The target is a copper chaperone from Bacteroidota.

Target sequence: MKTIELKIPNLKCMGCVNTVHSNLKKMDGVVNVDSNLSTKTTVVEYDENIVTPEAMVKTLGSIGYPVE

Starting antibody Fv, numbered sequentially along each chain: VH: EVQLVESGGGLVQPGGSLRLSCAASGFSLNRFSIHWVRQAPGQGLEWVAYIRARYDIISYADSVKGRFTISADTSKNTAYLQMNSLRAEDTAVYYCARKIDPSYSYYYYYGLAYWGQGTLVTVSS VL: DIQMTQSPSSLSASVGDRVTITCRASQSIGYSLAWYQQKPGKAPKLLIYSATYLASGVPSRFSGSRSGTDFTLTISSLQPEDFATYYCQQYDIVSQEITFGQGTKVEIK

Backbone model:
Amino acid sequence: MKTIELKIPNLKCMGCVNTVHSNLKKMDGVVNVDSNLSTKTTVVEYDENIVTPEAMVKTLGSIGYPVE
Amino acid sequence: EVQLVESGGGLVQPGGSLRLSCAASGFSLNRFSIHWVRQAPGQGLEWVAYIRARYDIISYADSVKGRFTISADTSKNTAYLQMNSLRAEDTAVYYCARKIDPSYSYYYYYGLAYWGQGTLVTVSS
Amino acid sequence: DIQMTQSPSSLSASVGDRVTITCRASQSIGYSLAWYQQKPGKAPKLLIYSATYLASGVPSRFSGSRSGTDFTLTISSLQPEDFATYYCQQYDIVSQEITFGQGTKVEIK
């Protein structure tokens, strides 16, 4: 189990948070997702044997939420 | 070893109901989604539904929306497909399947690498 | 919705032949395509994922390629165990929708 913090400049409202969370939660191996609108960050707890940070970044980019 | 075992198929009349089970071993349904795919006799593959059990994220093919309900019990490591208002065109072998293990991919690659042997549902009057 | 047109629907070939099977997407799907082999009475077997990558244990005579919305499965030298039905499959990571092609039956000539 690992944790990563993703900086997401387009994370501007609760609608953005809901979209980001929904798409990350669809990914196998994602165990927990939590966001902070003040810092525009999303923290993901994941199984590193199932999913990678690169896959998360690619998924978020494809839905309009690129990661820095 | 990853294994998937479908059960619950059988003969049922049109308009009837049937519940399929997909018992998983070698991995956790808390971590992996499950897909149902069916194949009518002599026909091609048709995706039916999927569930990401941990978050109760569900999707259905248009052909089964409103009639079929997918669910899972992670404590039993088993997924279910409740099939109501069955029609003759629902006659098929029903497979459950799990995606490939992407250990280092740039993309969330989607290929169904693990399949059960299937369970036959026959809907006939 | 995305339509997948697989061709041909069937073909006859001899051992040693080069076989080419095509799937065309009705719109851009990137690399979100897989290929499967299925023998009668058996579950499908994953051959290719992400358009071009061989699944574990798949012989190197199988290859996948992409040109725009056209995807090709090639068997460079057909073997007796390759007589089967082949399916392409797309996955939309946004909508979670999956579509299989109609299948291509490869038969002994």

All structures and binding outcomes here are computational predictions, and none has been measured.

## Variant 1: heavy I57Q and Y107Q

With heavy I57Q and Y107Q together, predicted affinity decreases sharply. In the parent sequence, heavy Ile57 in CDR-H2 packs against target Lys25 and Lys26, while heavy Tyr107 in CDR-H3 rests against target Lys58. Lysine has a long hydrocarbon stem, which polar glutamine may cover less well. The variant has no reliable predicted pose, however, and the two mutations cannot be judged separately.

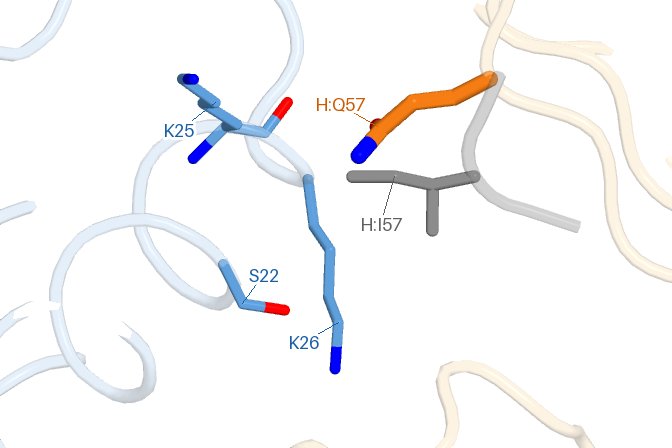
Heavy I57Q near target Ser22, Lys25 and Lys26, with the old side chain in gray, the new one in orange and the target in blue. These views use one predicted model apiece and draw its polar contacts as dashes; a bond that most other predictions lack is treated as absent in the text.

## Variant 2: heavy Y55Q

Heavy Y55Q, in CDR-H2, is predicted to be strongly deleterious. The tyrosine packs on target Lys25 and hydrogen bonds to the backbone of target Val31 and Asn32. Glutamine can also form hydrogen bonds, but it lacks the broad ring, and the complex is no longer modelled with confidence.

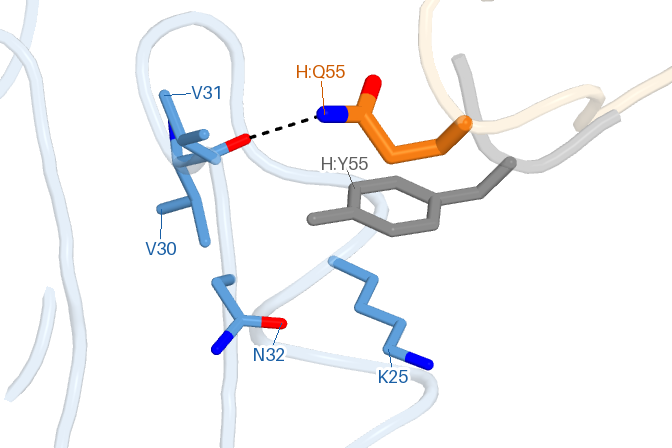
Heavy Y55Q beside target Lys25, Val30, Val31 and Asn32.

## Variant 3: heavy S33G and Y108F

Predicted binding is much weaker with heavy S33G and Y108F. Heavy Ser33 in CDR-H1 hydrogen bonds to target Asp28 through both its backbone and its side chain. Heavy Tyr108 in CDR-H3 bonds to the backbone of that same aspartate and packs on target Met27. Each mutation removes a hydroxyl aimed at Asp28, which may be why no convincing pose emerges.

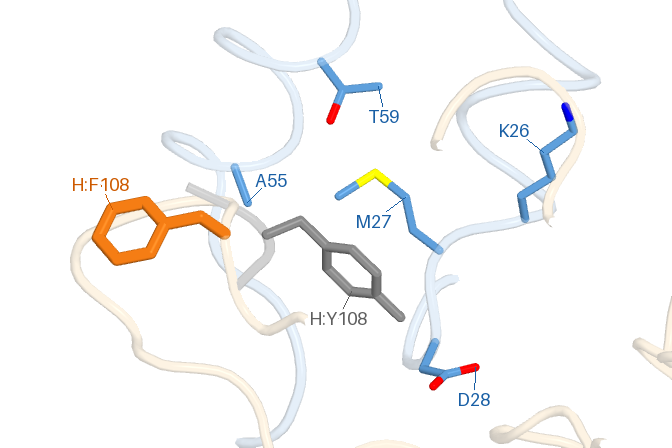
Heavy Y108F among target Lys26, Met27, Asp28, Ala55 and Thr59.

## Variant 4: heavy R52W

Heavy R52W has a large negative predicted effect. This CDR-H2 arginine hydrogen bonds to the backbone of target Lys25, Met27 and Val30, and also packs on Lys26. Its flexible, donor-rich side chain suits a cluster of backbone carbonyls. Rigid tryptophan, with a single side-chain donor, probably cannot reproduce that network, and the variant's placement is uncertain.

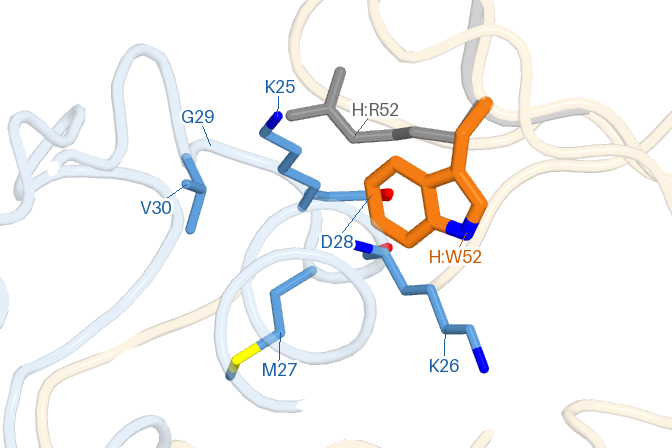
Heavy R52W, laid onto the parent's pose, with target residues Lys25 through Val30.

## Variant 5: heavy S33G

On its own, heavy S33G greatly lowers predicted affinity and again leaves no dependable pose. Glycine gives up the hydroxyl that bonds to target Asp28, and its flexibility may loosen the backbone bond as well. This mutation is enough to account for variant 3, so the effect of heavy Y108F remains unknown.

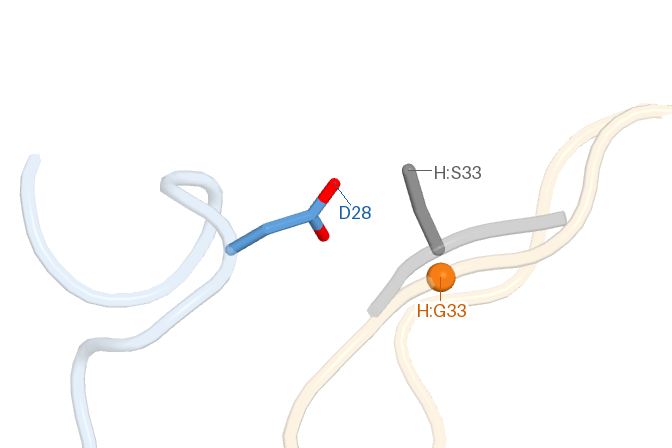
Heavy S33G next to target Asp28.

## Variant 6: heavy Y55F

Predicted affinity increases greatly with heavy Y55F. Removing the hydroxyl costs the hydrogen bonds to target Val31 and Asn32, but the ring stays against Lys25 and now packs on Val30 and Val31. Elsewhere, heavy Tyr106 gains contact with target Thr52, and heavy Arg54 loses its packing on target Val31.

Together with the glutamine result, this suggests that the patch rewards a nonpolar ring more than hydrogen bonding. Y55F joins the parent sequence.

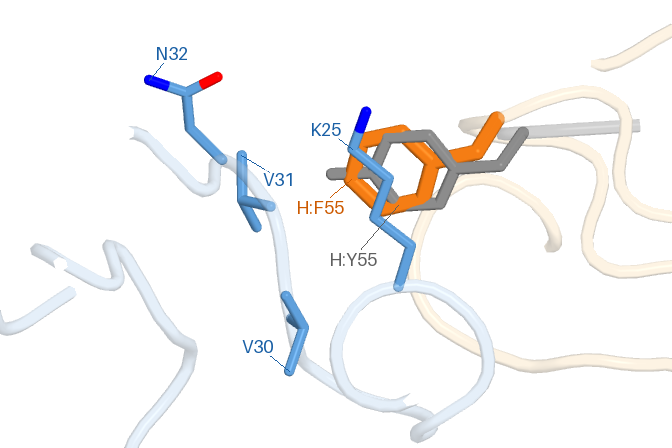
Heavy Y55F beside target Lys25, Val30, Val31 and Asn32.

## Variant 7: heavy Y109S

Heavy Y109S, in CDR-H3, is predicted to be neutral. The tyrosine only grazes target Met27, and serine makes no lasting contact. Around it, heavy Arg54, Lys99 and Pro102 gain packing on target Val31, Asp28 and Asn49, respectively. Heavy Tyr106 leaves target Thr52, and light Val94 loses its backbone bond to target Lys26. These shifts may cancel out, and the parent sequence is unchanged.

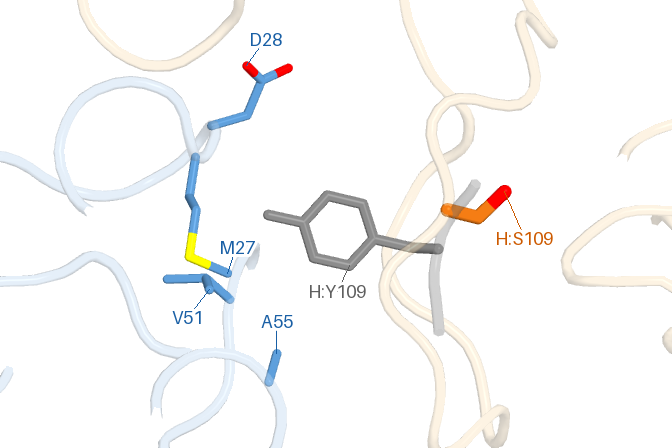
Heavy Y109S near target Met27, Asp28, Val51 and Ala55.

## Variant 8: heavy S33D

The predicted effect of heavy S33D is strongly negative, with no trustworthy pose. Aspartate replaces the hydroxyl that bonds to target Asp28 with a carboxylate that would probably repel it. With glycine also disfavored, the position appears to need a small hydrogen bond donor.

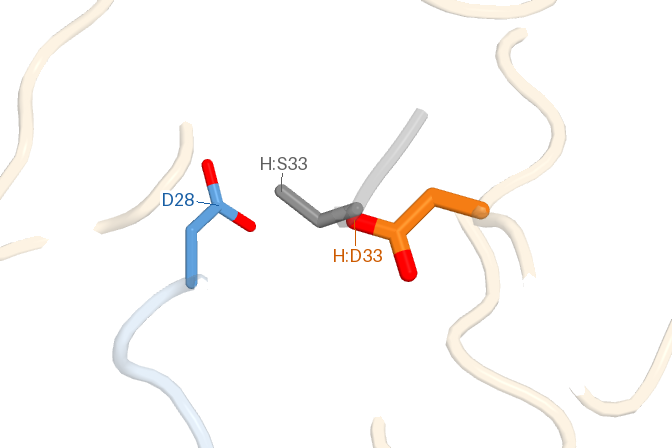
Heavy S33D next to target Asp28.

## Variant 9: heavy R52Y

Heavy R52Y lowers predicted affinity. Tyrosine packs on target Lys25, Met27 and Asp28 and hydrogen bonds to the backbone of Gly29 and Val30, but it lacks arginine's bonds to Lys25 and Met27. Heavy Arg54 regains its packing on target Val31, while heavy Tyr106 loses target Thr52. As with tryptophan, an aromatic ring seems a poor substitute for a charged group that reaches several carbonyls.

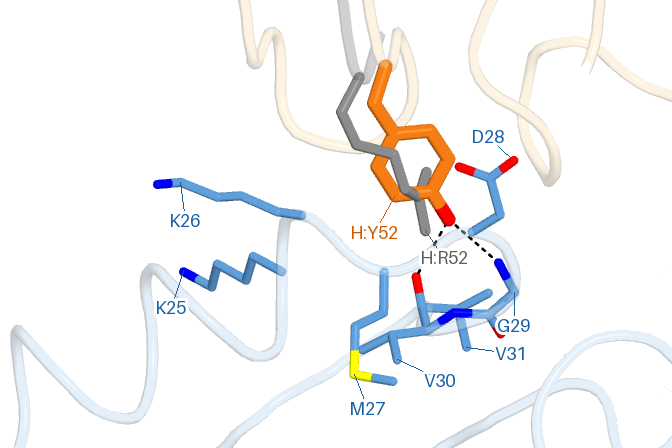
Heavy R52Y alongside target residues Lys25 through Val31.

## Variant 10: heavy Y109R

Predicted binding is weaker with heavy Y109R. Arginine gives up the marginal contact with target Met27 and finds no steady partner, and heavy Tyr106 comes away from target Thr52. The neutral serine variant loses both contacts too, so those losses alone do not explain the result.

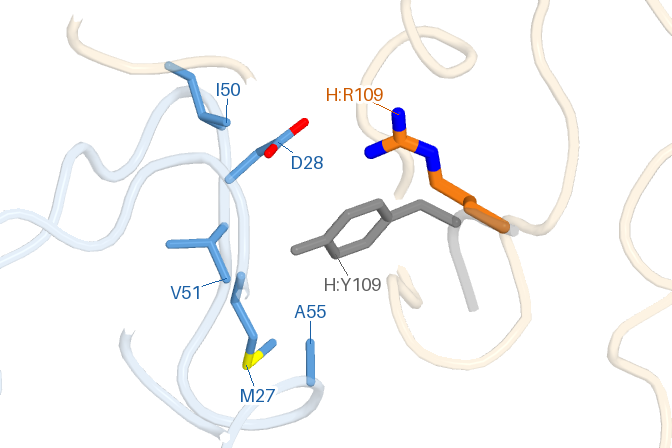
Heavy Y109R near target Met27, Asp28, Ile50, Val51 and Ala55.

## Variant 11: heavy D101P

Heavy D101P, in CDR-H3, is predicted to be beneficial. Neither aspartate nor proline makes steady contact with the target, but nearby heavy Lys99 now forms a salt bridge with target Asp28. Removing a negative charge may free the lysine for this pairing, or proline may hold the loop in a more suitable shape. D101P is carried forward alongside Y55F.

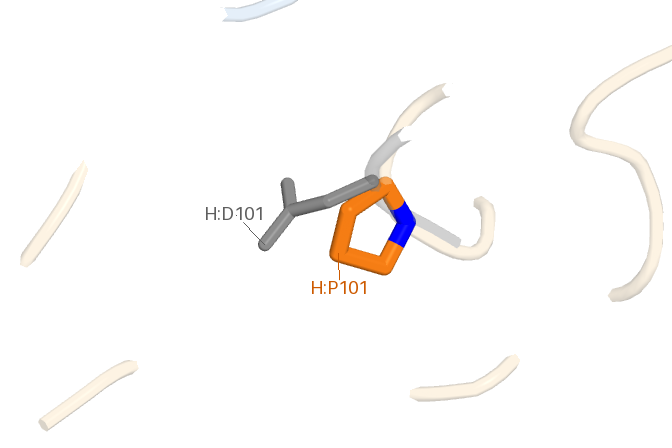
Heavy D101P, with no target residue close enough to draw.

## Variant 12: light Y53T

Light Y53T leaves predicted affinity about the same. This CDR-L2 position has no consistent target contact with either side chain. Heavy Tyr106 loses its packing on target Glu54 at little apparent cost, and the mutation is not kept.

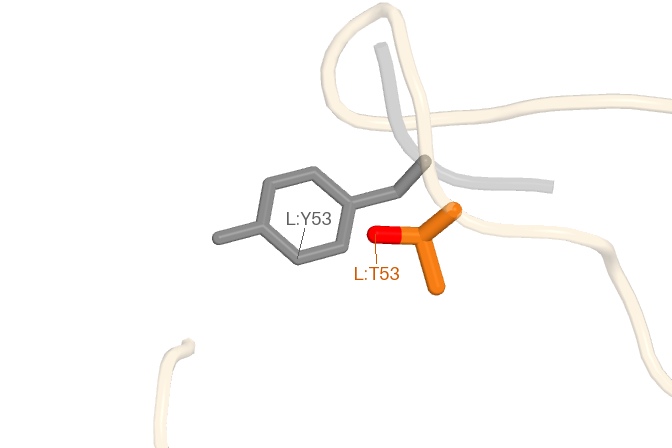
Light Y53T, with no target residue in range.

## Variant 13: heavy P102A and G111S

Predicted affinity is higher with heavy P102A and G111S, both in CDR-H3. Heavy Pro102 packs on target Ile50, whereas alanine forms a backbone-to-backbone hydrogen bond with Ile50 and packs on Val51. Its neighbors engage too: heavy Pro101 packs on target Ile50, and heavy Ser103 bonds to the backbone of target Asn49 and Ile50. Heavy position 111 has no steady target contact before or after.

Alanine has the backbone NH that proline lacks, which plausibly lets the two loops pair up. Neither mutation is tested alone, though, so the credit is shared, and both enter the parent sequence.

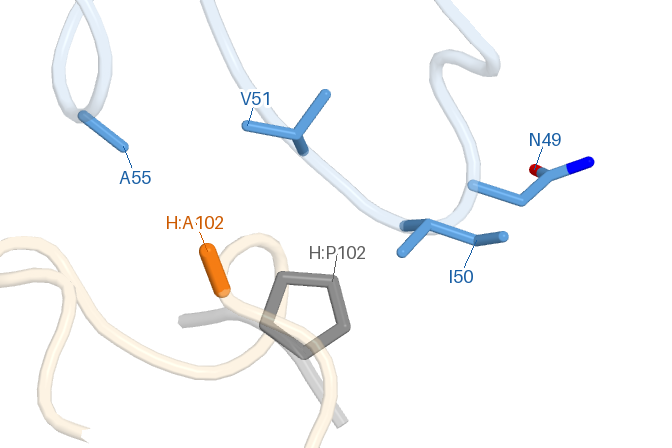
Heavy P102A beside target Asn49, Ile50, Val51 and Ala55.

## Variant 14: heavy K99N and Y110S

Combining heavy K99N and Y110S in CDR-H3 decreases predicted affinity. The salt bridge from heavy Lys99 to target Asp28 becomes an ordinary hydrogen bond with asparagine. Serine at heavy position 110 loses the tyrosine's faint contact with target Met27, and heavy Arg54 stops packing on target Val31. The lost charge pair is a plausible cause, though either mutation could contribute.

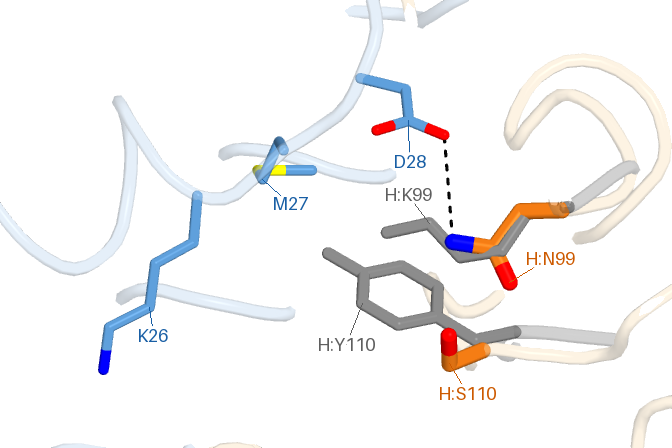
Heavy K99N and Y110S near target Lys26, Met27 and Asp28.

## Variant 15: heavy F55Q

Heavy F55Q makes predicted binding far weaker. Glutamine still touches target Lys25, but it trades the ring's packing on Val30 and Val31 for hydrogen bonds to their backbone. Heavy Arg52 also loses its bond to target Lys25. The predicted order here is phenylalanine, then tyrosine, then glutamine, which supports the idea that nonpolar coverage matters most at this position.

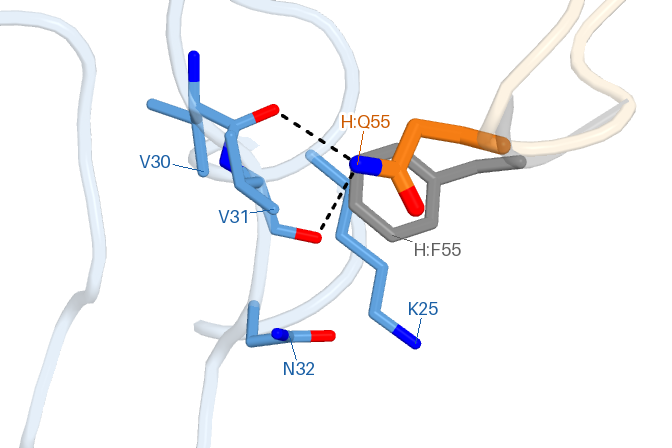
Heavy F55Q beside target Lys25, Val30, Val31 and Asn32.

## Variant 16: heavy R52Y and Y110T

The pair heavy R52Y and Y110T is predicted to be deleterious. Tyrosine at heavy position 52 packs on target Lys25 and Asp28 and bonds to the backbone of Gly29 and Val30, again missing arginine's bonds to Lys25 and Met27. Threonine at heavy position 110 loses a glancing contact with target Met27. The result agrees with R52Y alone in variant 9, leaving the effect of Y110T unresolved.

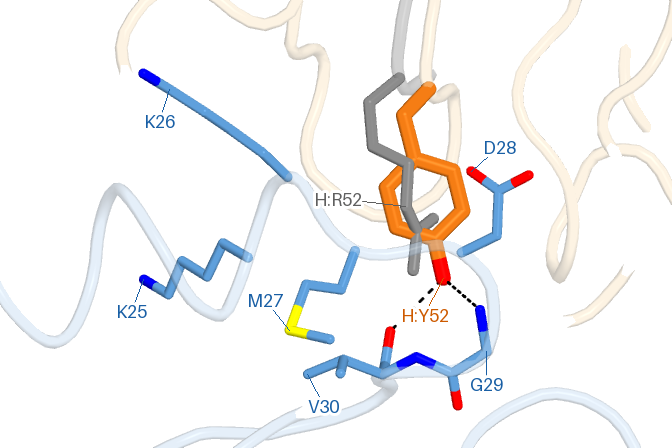
Heavy R52Y alongside target residues Lys25 through Val30.

## What the predictions favor

The best design is variant 13, which carries heavy Y55F, D101P, P102A and G111S. Its interface is modelled with confidence, and its predicted affinity is far higher than that of the starting antibody.

Final sequence: VH: EVQLVESGGGLVQPGGSLRLSCAASGFSLNRFSIHWVRQAPGQGLEWVAYIRARFDIISYADSVKGRFTISADTSKNTAYLQMNSLRAEDTAVYYCARKIPASYSYYYYYSLAYWGQGTLVTVSS VL: DIQMTQSPSSLSASVGDRVTITCRASQSIGYSLAWYQQKPGKAPKLLIYSATYLASGVPSRFSGSRSGTDFTLTISSLQPEDFATYYCQQYDIVSQEITFGQGTKVEIK

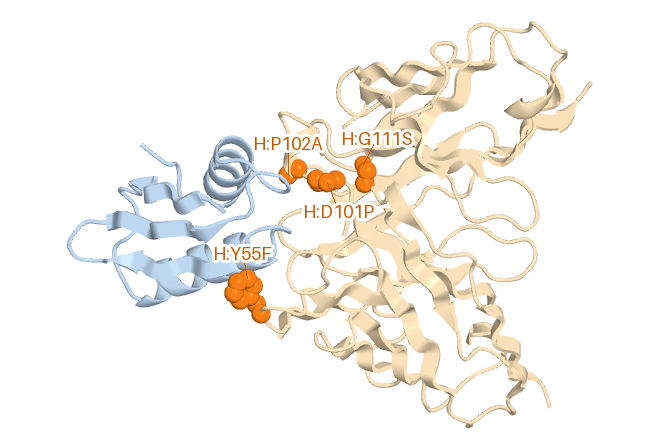
The final complex, with the target in pale blue, the antibody in pale orange and the mutated side chains as orange spheres.

The interface centers on the target stretch from Lys25 to Val31. Here the predictions favor a small hydroxyl at heavy position 33 and probably a positive charge at heavy 99, both facing target Asp28. They favor arginine at heavy 52 to bond with the exposed backbone, and a nonpolar aromatic ring at heavy 55 to cover target Lys25, Val30 and Val31.

A second patch spans target Asn49 to Val51. It appears to suit a CDR-H3 that pairs with it backbone to backbone, with proline at heavy 101 and a free NH at heavy 102. Heavy Arg31 adds a salt bridge to target Asp47, while heavy Ile57, heavy Tyr107, light Val94 and light Gln96 meet target lysines, although none of these is tested individually.

The predictions argue against glycine or aspartate at heavy 33, tryptophan or tyrosine at heavy 52, glutamine at heavy 55 or at heavy 57 and 107 together, aspartate at heavy 101, and arginine at heavy 109.